# A nanobody against a Thomasclavelia metallophosphoesterase

A lysine near the very start of the target's chain lends its long, charged side chain to a site that also holds leucines, isoleucines and prolines. The target is a metallophosphoesterase family protein from Thomasclavelia saccharogumia, possibly a single domain of it, and the binder is a 112-residue nanobody. All structures and binding changes described here were predicted by computation, not observed in experiments.

Target sequence: MKKIVIISDTHDVLRDEVIKELNTCDLIFHAGDFVKEEIYQQLQKIAPIIAVKGNNDKFDLPEELNCEIAGHKFYLTHQKKNVQNVDFYIFGHSHRYLEQKIDNTYYLNPGSCGRRRFSLPLTYMILYIDKNNYYVVRREIKR

Starting nanobody: EVQLVESGGGLVQAGGSLRLSCVASGITLISPQIAWYRQPPGNERDWVATINDFATAYADSVKGRFTVSRDNAKNTLYLQMNSLEPEDTATYYCWDMSEMIWGQGTLVTVSS

Backbone model:
Amino acid sequence: MKKIVIISDTHDVLRDEVIKELNTCDLIFHAGDFVKEEIYQQLQKIAPIIAVKGNNDKFDLPEELNCEIAGHKFYLTHQKKNVQNVDFYIFGHSHRYLEQKIDNTYYLNPGSCGRRRFSLPLTYMILYIDKNNYYVVRREIKR
Amino acid sequence: EVQLVESGGGLVQAGGSLRLSCVASGITLISPQIAWYRQPPGNERDWVATINDFATAYADSVKGRFTVSRDNAKNTLYLQMNSLEPEDTATYYCWDMSEMIWGQGTLVTVSS
């Protein structure tokens, strides 16, 4: 199976725990809010990355993406929009971890692995996937 | 079986040009994102350029000298490298998003 690490809302922070996880992944998904382009550039050096623009990003990224990976349809956006008929709907913004399957679509928000907001946990997500199977793992950074 | 095969590497003098190709074989998919990476001798792999449906992007070290393009009908990614410097010496790899695979690499050596 391929290992996709899904992160979001890093807000100019890239923690050592996340870097260690990314060093073994096949692909990074980032659902937006890097704040600093240097974070995006740093992630590009670690692994291949697919990213969308968050509301606090000033450098060039697409606002949304549709793609097919390992035969599965993905939609990636920062804030949820009205998009249907995908296998995985990946988003961020709220800093709240979410895994929810509705009909045939798996809605995934990795939460934030960057700056702590209020009492929300620092989280990220690992999607293990191949053509026939997938599963999701929640990771929490204890701080 | 899907494979990526890079070609076009070789020995070139500083200031020269090379064009690299990355051809996908056994592919039934056109990837929405493909990238070039390079690994200098004894160093970590570095990002060079990305092309997707939205835009092209380049590492600062190659901006203005390198141009990425693709021919989707041929499942081929190109890297045009101009004004080559000895620091561009590396093994160049392509990476495909749809299959999350790397090519085998092609060596570029830039002599002073």
């Amino acid at each position: 199976m391929k290992k996709i690490v899904i992160i979001s809302d890093t807000h100019d922070v890239l923690r050592d725990e996340v870097i260690k996880e990314l060093n073994t992944c096949d692909l990074i998904f980032h659902a937006g809010d890097f704040v600093k382009e240097e974070i995006y550039q740093q992630l590009q050096k670690i692994a291949p990355i697919i990213a969308v623009k968050g509301n606090n990003d000033k450098f060039d990224l697409p606002e949304e993406l549709n793609c097919e990976i390992a035969g599965h349809k993905f939609y990636l956006t920062h804030q949820k929009k009205n998009v249907q008929n995908v296998d995985f709907y990946i988003f961020g913004h709220s800093h709240r971890y979410l895994e929810q399957k509705i009909d045939n679509t798996y809605y995934l928000n990795p939460g934030s692995c960057g700056r702590r907001r209020f009492s929300l946990p620092l989280t990220y997500m690992i999607l293990y996937i191949d053509k026939n199977n997938y599963y999701v793992v929640r990771r929490e950074i204890k701080r | 079986e899907v494979q990526l095969v890079e070609s076009g590497g070789g020995l070139v003098q500083a200031g020269g040009s090379l064009r690299l190709s990355c051809v996908a074989s056994g592919i039934t998919l056109i990837s929405p994102q493909i990238a070039w990476y390079r690994q200098p001798p004894g160093n970590e792999r570095d990002w060079v350029a990305t092309i997707n449906d939205f835009a092209t992007a380049y590492a600062d070290s190659v901006k203005g000298r390198f141009t990425v393009s693709r021919d989707n009908a041929k499942n081929t990614l190109y890297l045009q490298m101009n004004s080559l410097e000895p620091e561009d010496t590396a093994t160049y790899y392509c990476w495909d998003m749809s299959e999350m695979i790397w090519g085998q690499g092609t060596l570029v050596t830039v002599s002073s």

Residues are numbered sequentially along each chain, without an antibody numbering scheme. Every swap was made in the binder.

## Trial 1: W95Y and M100E

In the binder's CDR3, Trp95 rested on target Leu27 and Pro48. Binder Met100 lay against target Lys2, Ile4, Leu27 and Ile69, with a backbone hydrogen bond to Lys2. Swapping both brought a large predicted loss, and the starting design was kept. The variant could not be placed reliably. A charge among hydrophobic side chains and a smaller aromatic ring were both plausible causes.

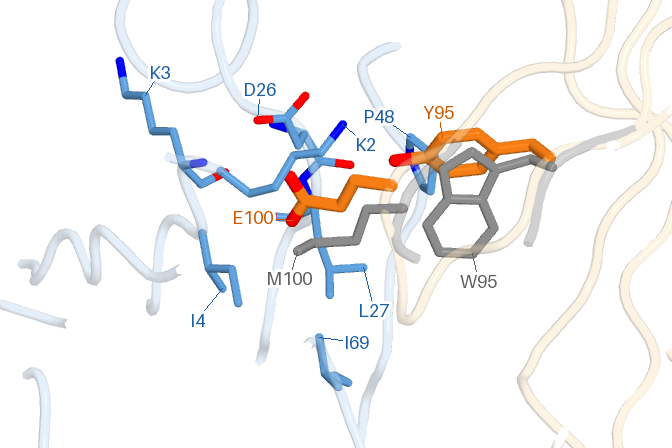
M100E and W95Y overlaid on the earlier pose near target Lys2, Leu27 and Pro48, with old side chains gray, new ones orange and target residues blue. In every panel, a dashed line is a polar contact in that particular model; the text goes by what most predictions agree on, which may be fewer bonds.

## Trial 2: Q33G and F54L

Binder Gln33, in CDR1, hydrogen-bonded to the backbone of target Ile49, while Phe54, in CDR2, leaned on target Pro62. Predicted binding was essentially unchanged, so the starting design stayed. Neither replacement held a lasting contact, and binder Met97 left target Cys67. These contacts apparently mattered little at this stage.

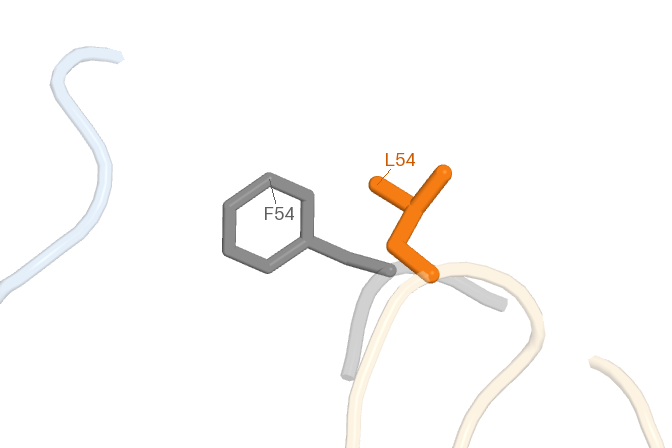
F54L, with the old binder overlaid on the new pose and no target residue close enough to draw.

## Trial 3: M100L and I101S

Binder Met100 sat among target Lys2, Ile4, Leu27 and Ile69, whereas its neighbor Ile101 only brushed Lys2. The pair gave a predicted gain and became the best design so far.

Leu100 kept methionine's contacts, including the backbone bond, and added target Asp26. Ser101 remained peripheral. Binder Pro32, Gln33 and Phe54 lost their contacts. Leucine may have filled the hydrophobic patch with less flexibility to give up, though the serine could also have contributed.

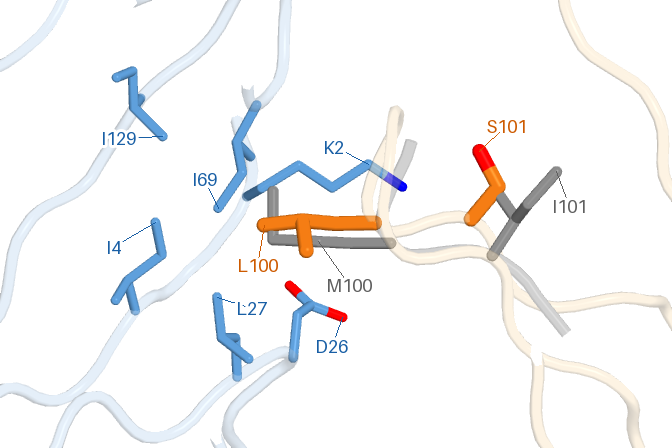
M100L and I101S beside target Lys2, Ile4, Asp26, Leu27 and Ile69.

## Trial 4: E99P and L100K

Binder Glu99 grazed target Lys2 and Ala70, and Leu100 occupied the patch around target Ile4, Leu27 and Ile69. A large predicted loss followed, and both swaps were dropped. No dependable pose emerged. Lysine would have brought a positive charge into hydrophobic surroundings beside target Lys2, and proline may have strained CDR3.

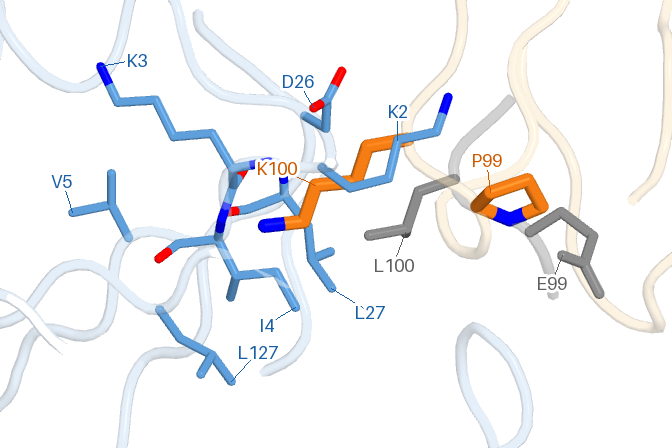
E99P and L100K overlaid on the earlier pose near target Lys2, Ile4 and Leu27.

## Trial 5: S98D and L100R

Binder Ser98 shared a main-chain hydrogen bond with target Ala70, two residues before Leu100 in its hydrophobic patch. This pair was set aside after a large predicted loss. The binder's placement was again uncertain. Arginine is costly to strip of water, and Asp98 might have been repelled by target Glu68.

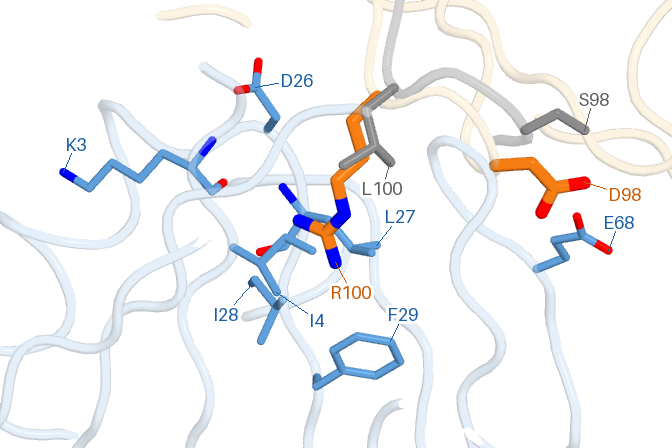
S98D and L100R overlaid on the earlier pose near target Ile4, Leu27 and Glu68.

## Trial 6: I34N and M97S

Binder Ile34, in CDR1, had no persistent contact with the target, while Met97 pressed against target Ile50 and Cys67. The result was a large predicted gain, making this the best design so far.

The nanobody settled into a different position. Asn34 stayed clear of the target, and Ser97 only skimmed target Ile50, Glu68 and Ile69. Binder Gln33 regained its bond to the target Ile49 backbone and met Ile50, and framework Tyr37 bonded to target Gln44, although Leu100 lost its backbone bond to target Lys2. Trimming residue 97 may have allowed a better overall fit, but Asn34 could have acted by reshaping the binder.

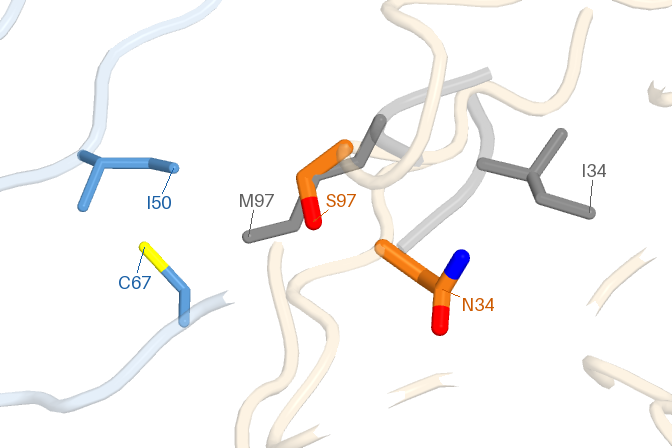
I34N and M97S, with target Ile50 and Cys67.

## Trial 7: N52H

Binder Asn52, in CDR2, made only glancing contact with target Pro62 and Leu65. Histidine produced a predicted loss and was not kept. Its ring lay against target Pro62, but framework Trp47 parted from target Gln41. The added bulk may have disturbed the fit elsewhere.

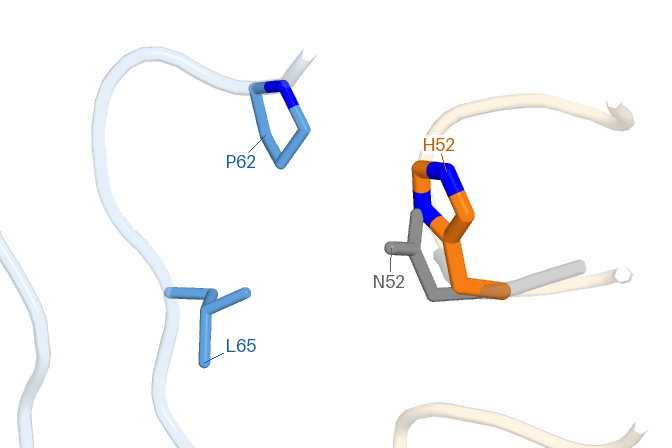
N52H beside target Pro62 and Leu65.

## Trial 8: N52V

The same binder asparagine, at the fringe of target Pro62 and Leu65, was swapped for valine. The predicted loss was large, and Asn52 stayed. Val52 found no stable partner and the nanobody moved, separating its Trp47 from target Gln41 and its Phe54 from target Pro62. Since valine is no bulkier than asparagine in any great degree, a role for Asn52 in shaping CDR2 would explain both swaps better than size alone.

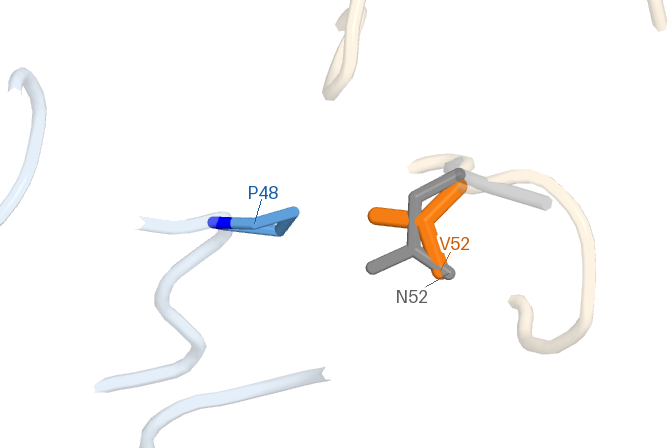
N52V, with the old binder overlaid on the new pose and target Pro48 drawn.

## Trial 9: E99Q and L100K

Binder Glu99 lightly touched target Lys2 and Ala70, and Leu100 now rested on target Lys2, Leu27 and Ile69. The swaps led to a large predicted loss and were discarded. Once more, no trustworthy pose was found. Glutamine is a much milder change than the proline of trial 4, which pointed to the shared Lys100, although both trials also removed the charge of Glu99.

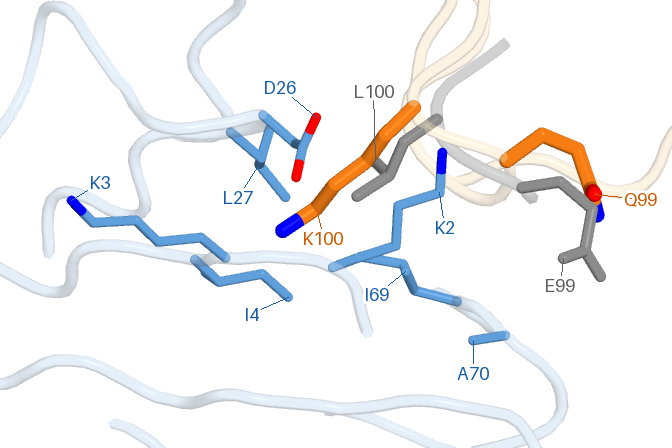
E99Q and L100K overlaid on the earlier pose near target Lys2, Leu27, Ile69 and Ala70.

## Trial 10: P32N

Binder Pro32, in CDR1, had no regular partner on the target by this point. Asparagine yielded a predicted gain, and the variant became the best design so far.

Asn32 made no lasting contact either. Instead, binder Phe54 extended onto target Asp60 and Leu61, while Gln33 lost touch with target Ile50. The effect was probably indirect: removing proline's backbone constraint may have let the neighboring CDR2 sit better.

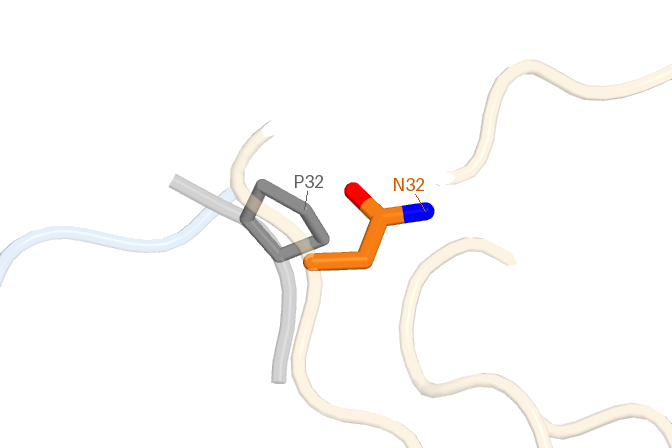
P32N, with no target residue close enough to draw.

## Trial 11: F54S and E99D

Binder Phe54 covered target Asp60, Leu61 and Pro62, and Glu99 brushed target Lys2, Ala70, Gly71 and Lys131. Shortening both caused a predicted loss, so neither swap was retained. Ser54 fell out of contact, Asp99 grazed only target Lys2, and binder Tyr37 lost its bond to the target Gln44 backbone. The ring, dispensable in trial 2, may have mattered more with its wider footing, though Asp99 could share the blame.

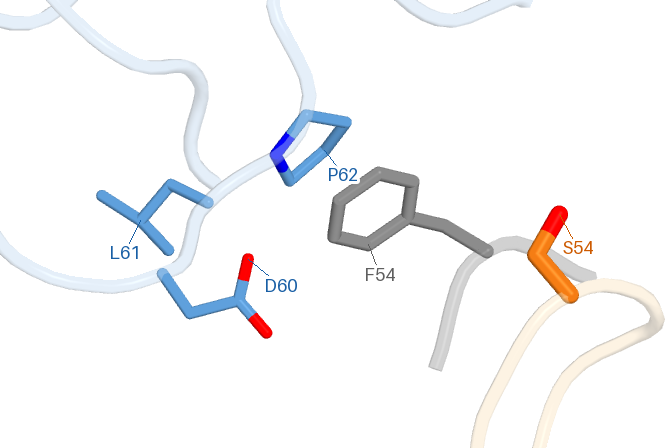
F54S beside target Asp60, Leu61 and Pro62.

## Trial 12: Q33F and S98L

Binder Gln33 and Ser98 hydrogen-bonded to the target backbone at Ile49 and Ala70, respectively. Their hydrophobic replacements registered a predicted loss and went no further. Phe33 traded its bond for contact with target Ile50, Leu65 and Cys67. Leu98 kept the main-chain bond and reached target Glu68. Binder Phe54, however, slipped off target Asp60 and Leu61, so the new packing seemingly did not repay what it displaced.

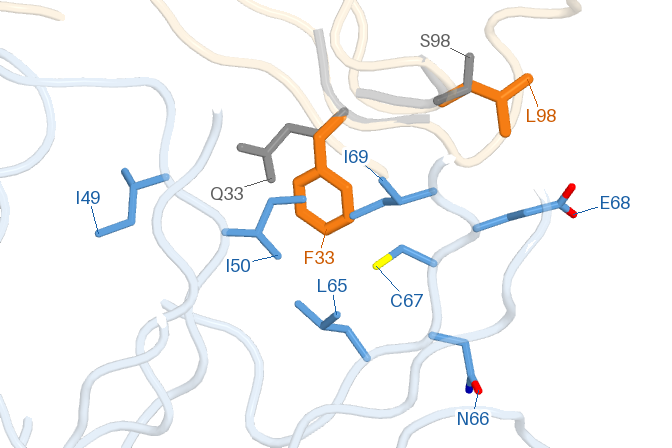
Q33F and S98L near target Ile49, Ile50, Leu65, Cys67 and Glu68.

## Trial 13: N52H

Histidine was tried again, now that binder Asn52 had no consistent contact with the target. As before, there was a predicted loss, and asparagine remained. His52 skimmed target Leu65 and Asn66, while binder Phe54 lost its whole seat on target Asp60, Leu61 and Pro62. This supported the idea that Asn52 helped position CDR2.

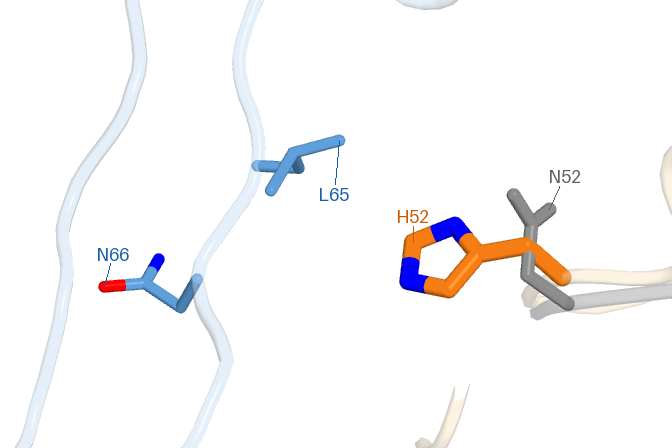
N52H beside target Leu65 and Asn66.

## Trial 14: S97L and E99I

Binder Ser97 lay lightly against target Ile50, Glu68 and Ile69, and Glu99 just reached target Lys2, Ala70, Gly71 and Lys131. A large predicted loss ruled out the pair.

Leu97 nestled against target Leu27, Ile50, Cys67 and Ile69, while Ile99 only grazed Lys2. Binder Gln33 recovered target Ile50 and Leu100 its backbone bond to target Lys2, but Tyr37 lost its bond to target Gln44. The richer contacts did not explain the outcome. Bulk at 97 may have hindered the fit, or the acid at 99 may have been missed near the target's lysines.

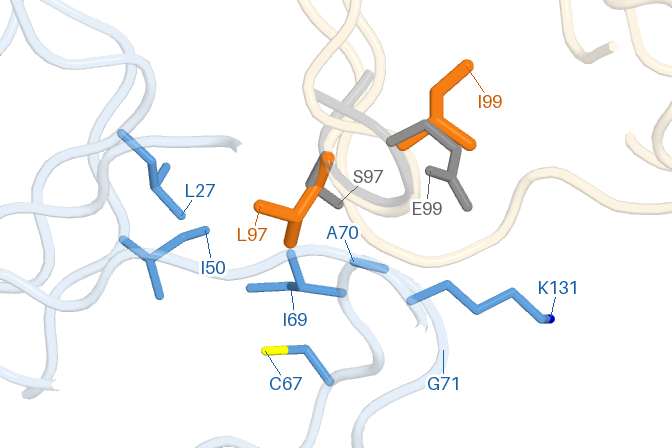
S97L and E99I near target Leu27, Ile50, Cys67, Ile69 and Lys131.

## Trial 15: F54I and S98Y

Binder Phe54 spanned target Asp60 to Pro62, and Ser98 held its main-chain bond to target Ala70. These swaps gave a predicted loss and were left behind. Ile54 retained only target Pro62. Tyr98 kept the backbone bond, lay along target Glu68, Ala70 and Gly71, and added hydrogen bonds to Glu68 and the Gly71 backbone. Either these did not offset the missing phenylalanine, or tyrosine carried a cost of its own.

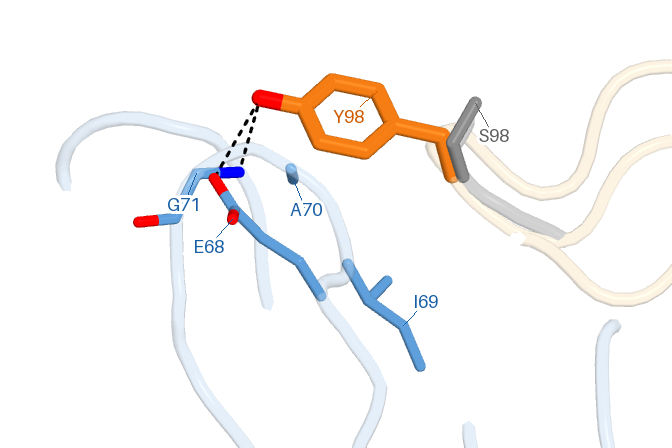
S98Y beside target Glu68, Ile69, Ala70 and Gly71.

## Trial 16: S97M and S98Y

Binder Ser97 skimmed target Ile50, Glu68 and Ile69, next to the bond between Ser98 and target Ala70. Enlarging both serines ended in a large predicted loss, and both were kept as they were.

Met97 met target Ile50, Cys67 and Ile69, and Tyr98 lay much as before, without its bond to target Glu68. Binder Tyr37 and Leu100 gained bonds involving the backbone, with target Ala47 and Lys2 respectively, but Phe54 lost all contact. Alongside trials 6 and 14, this suggested that a large residue 97 improved local packing at the expense of the wider interface.

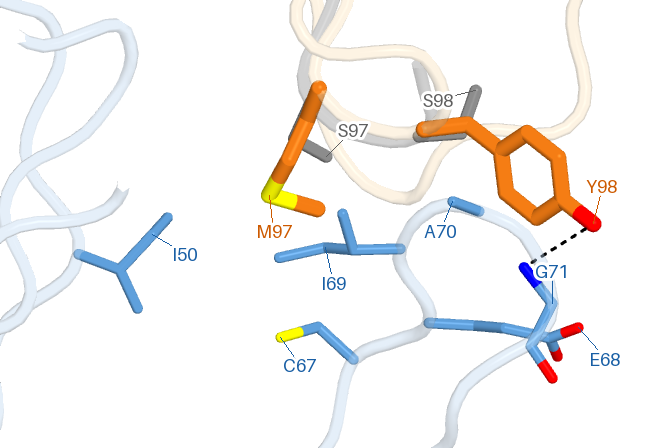
S97M and S98Y near target Ile50, Cys67, Glu68, Ile69 and Ala70.

## Trial 17: S97G and L100I

Binder Ser97 sat at the edge of target Ile50, Glu68 and Ile69, while Leu100 contacted target Lys2, Ile4, Asp26, Leu27 and Ile69. The predicted loss was large, and the variant was dropped. Ile100 kept all of leucine's partners and regained the backbone bond to target Lys2, Gly97 no longer reached target Ile50, and binder Phe54 left target Asp60 and Leu61. These modest changes hardly accounted for the outcome. Glycine may have loosened CDR3, or isoleucine's branching may have fitted poorly.

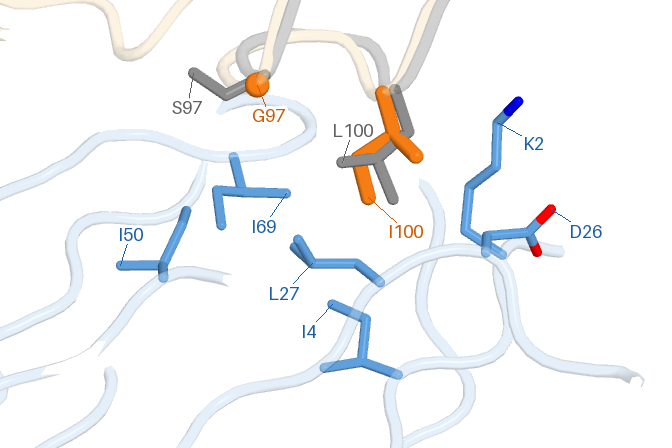
S97G and L100I near target Lys2, Ile4, Leu27, Ile50 and Ile69.

## Trial 18: L100D

Binder Leu100, lodged among target Lys2, Ile4, Asp26, Leu27 and Ile69, was swapped on its own. Aspartate incurred a large predicted loss, so leucine stayed.

Asp100 formed a salt bridge with target Lys2 but otherwise kept only Leu27, and the nanobody moved. Its Trp95 left target Leu27 and, with Ser97, came against target Ile50. Binder Gln33 switched its bond from target Ile49 to Ala51, and Ser98 lost its bond to target Ala70. The salt bridge apparently could not replace hydrophobic packing, in keeping with every other charged residue tried here.

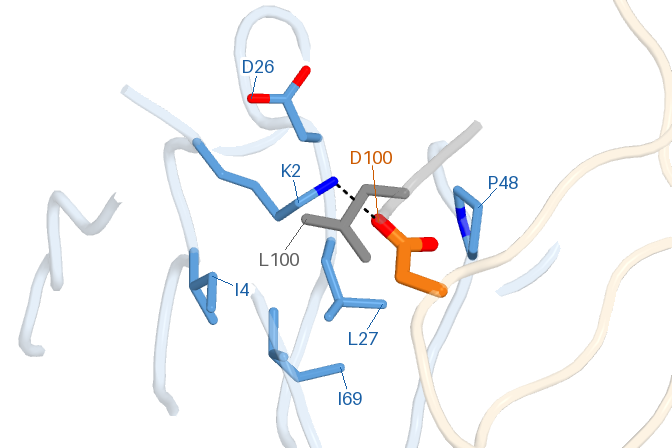
L100D near target Lys2, Ile4, Asp26, Leu27 and Ile69.

## The resulting design

The best design overall came from trial 10 and carried P32N, I34N, M97S, M100L and I101S. It showed a large predicted gain over the start, with a confidently modelled interface.

Final nanobody: EVQLVESGGGLVQAGGSLRLSCVASGITLISNQNAWYRQPPGNERDWVATINDFATAYADSVKGRFTVSRDNAKNTLYLQMNSLEPEDTATYYCWDSSELSWGQGTLVTVSS

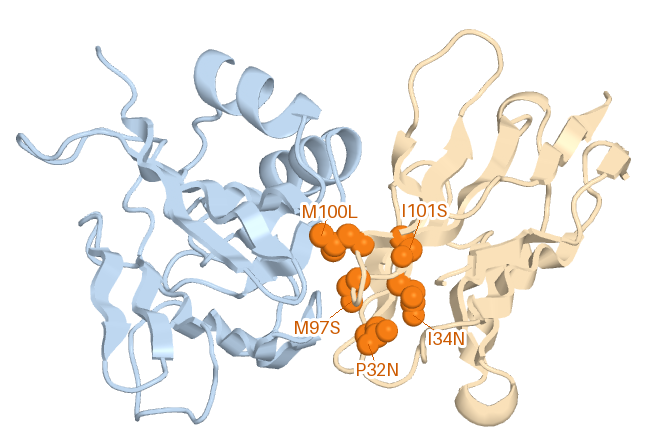
The final complex, with the target pale blue, the binder pale orange and the side chains that differ from the start as orange spheres.

## What this target wants from a binder

The predictions favor leucine at binder position 100, against target Ile4, Leu27 and Ile69 and flanked by Lys2 and Asp26. Binder Trp95, Tyr37 and Trp102 provide an aromatic surface for target Pro48, with Trp95 also covering Leu27, and Phe54 suits the target's Asp60 to Pro62 loop. Binder Gln33 and Ser98 bond to the target backbone at Ile49 and Ala70. Binder Tyr37, Trp47, Thr50 and Asp60 engage the helix bearing target Gln41 and Gln44, though none of them was varied.

The predictions also favor binder residues with little direct contact: asparagine at 32 and 52 and, on the evidence of paired swaps only, asparagine at 34, serine at 97 and glutamate at 99. They argue against a charge at 100, even one that pairs with target Lys2, and more tentatively against bulk at 97 and 98, where extra local contacts repeatedly came with a predicted loss.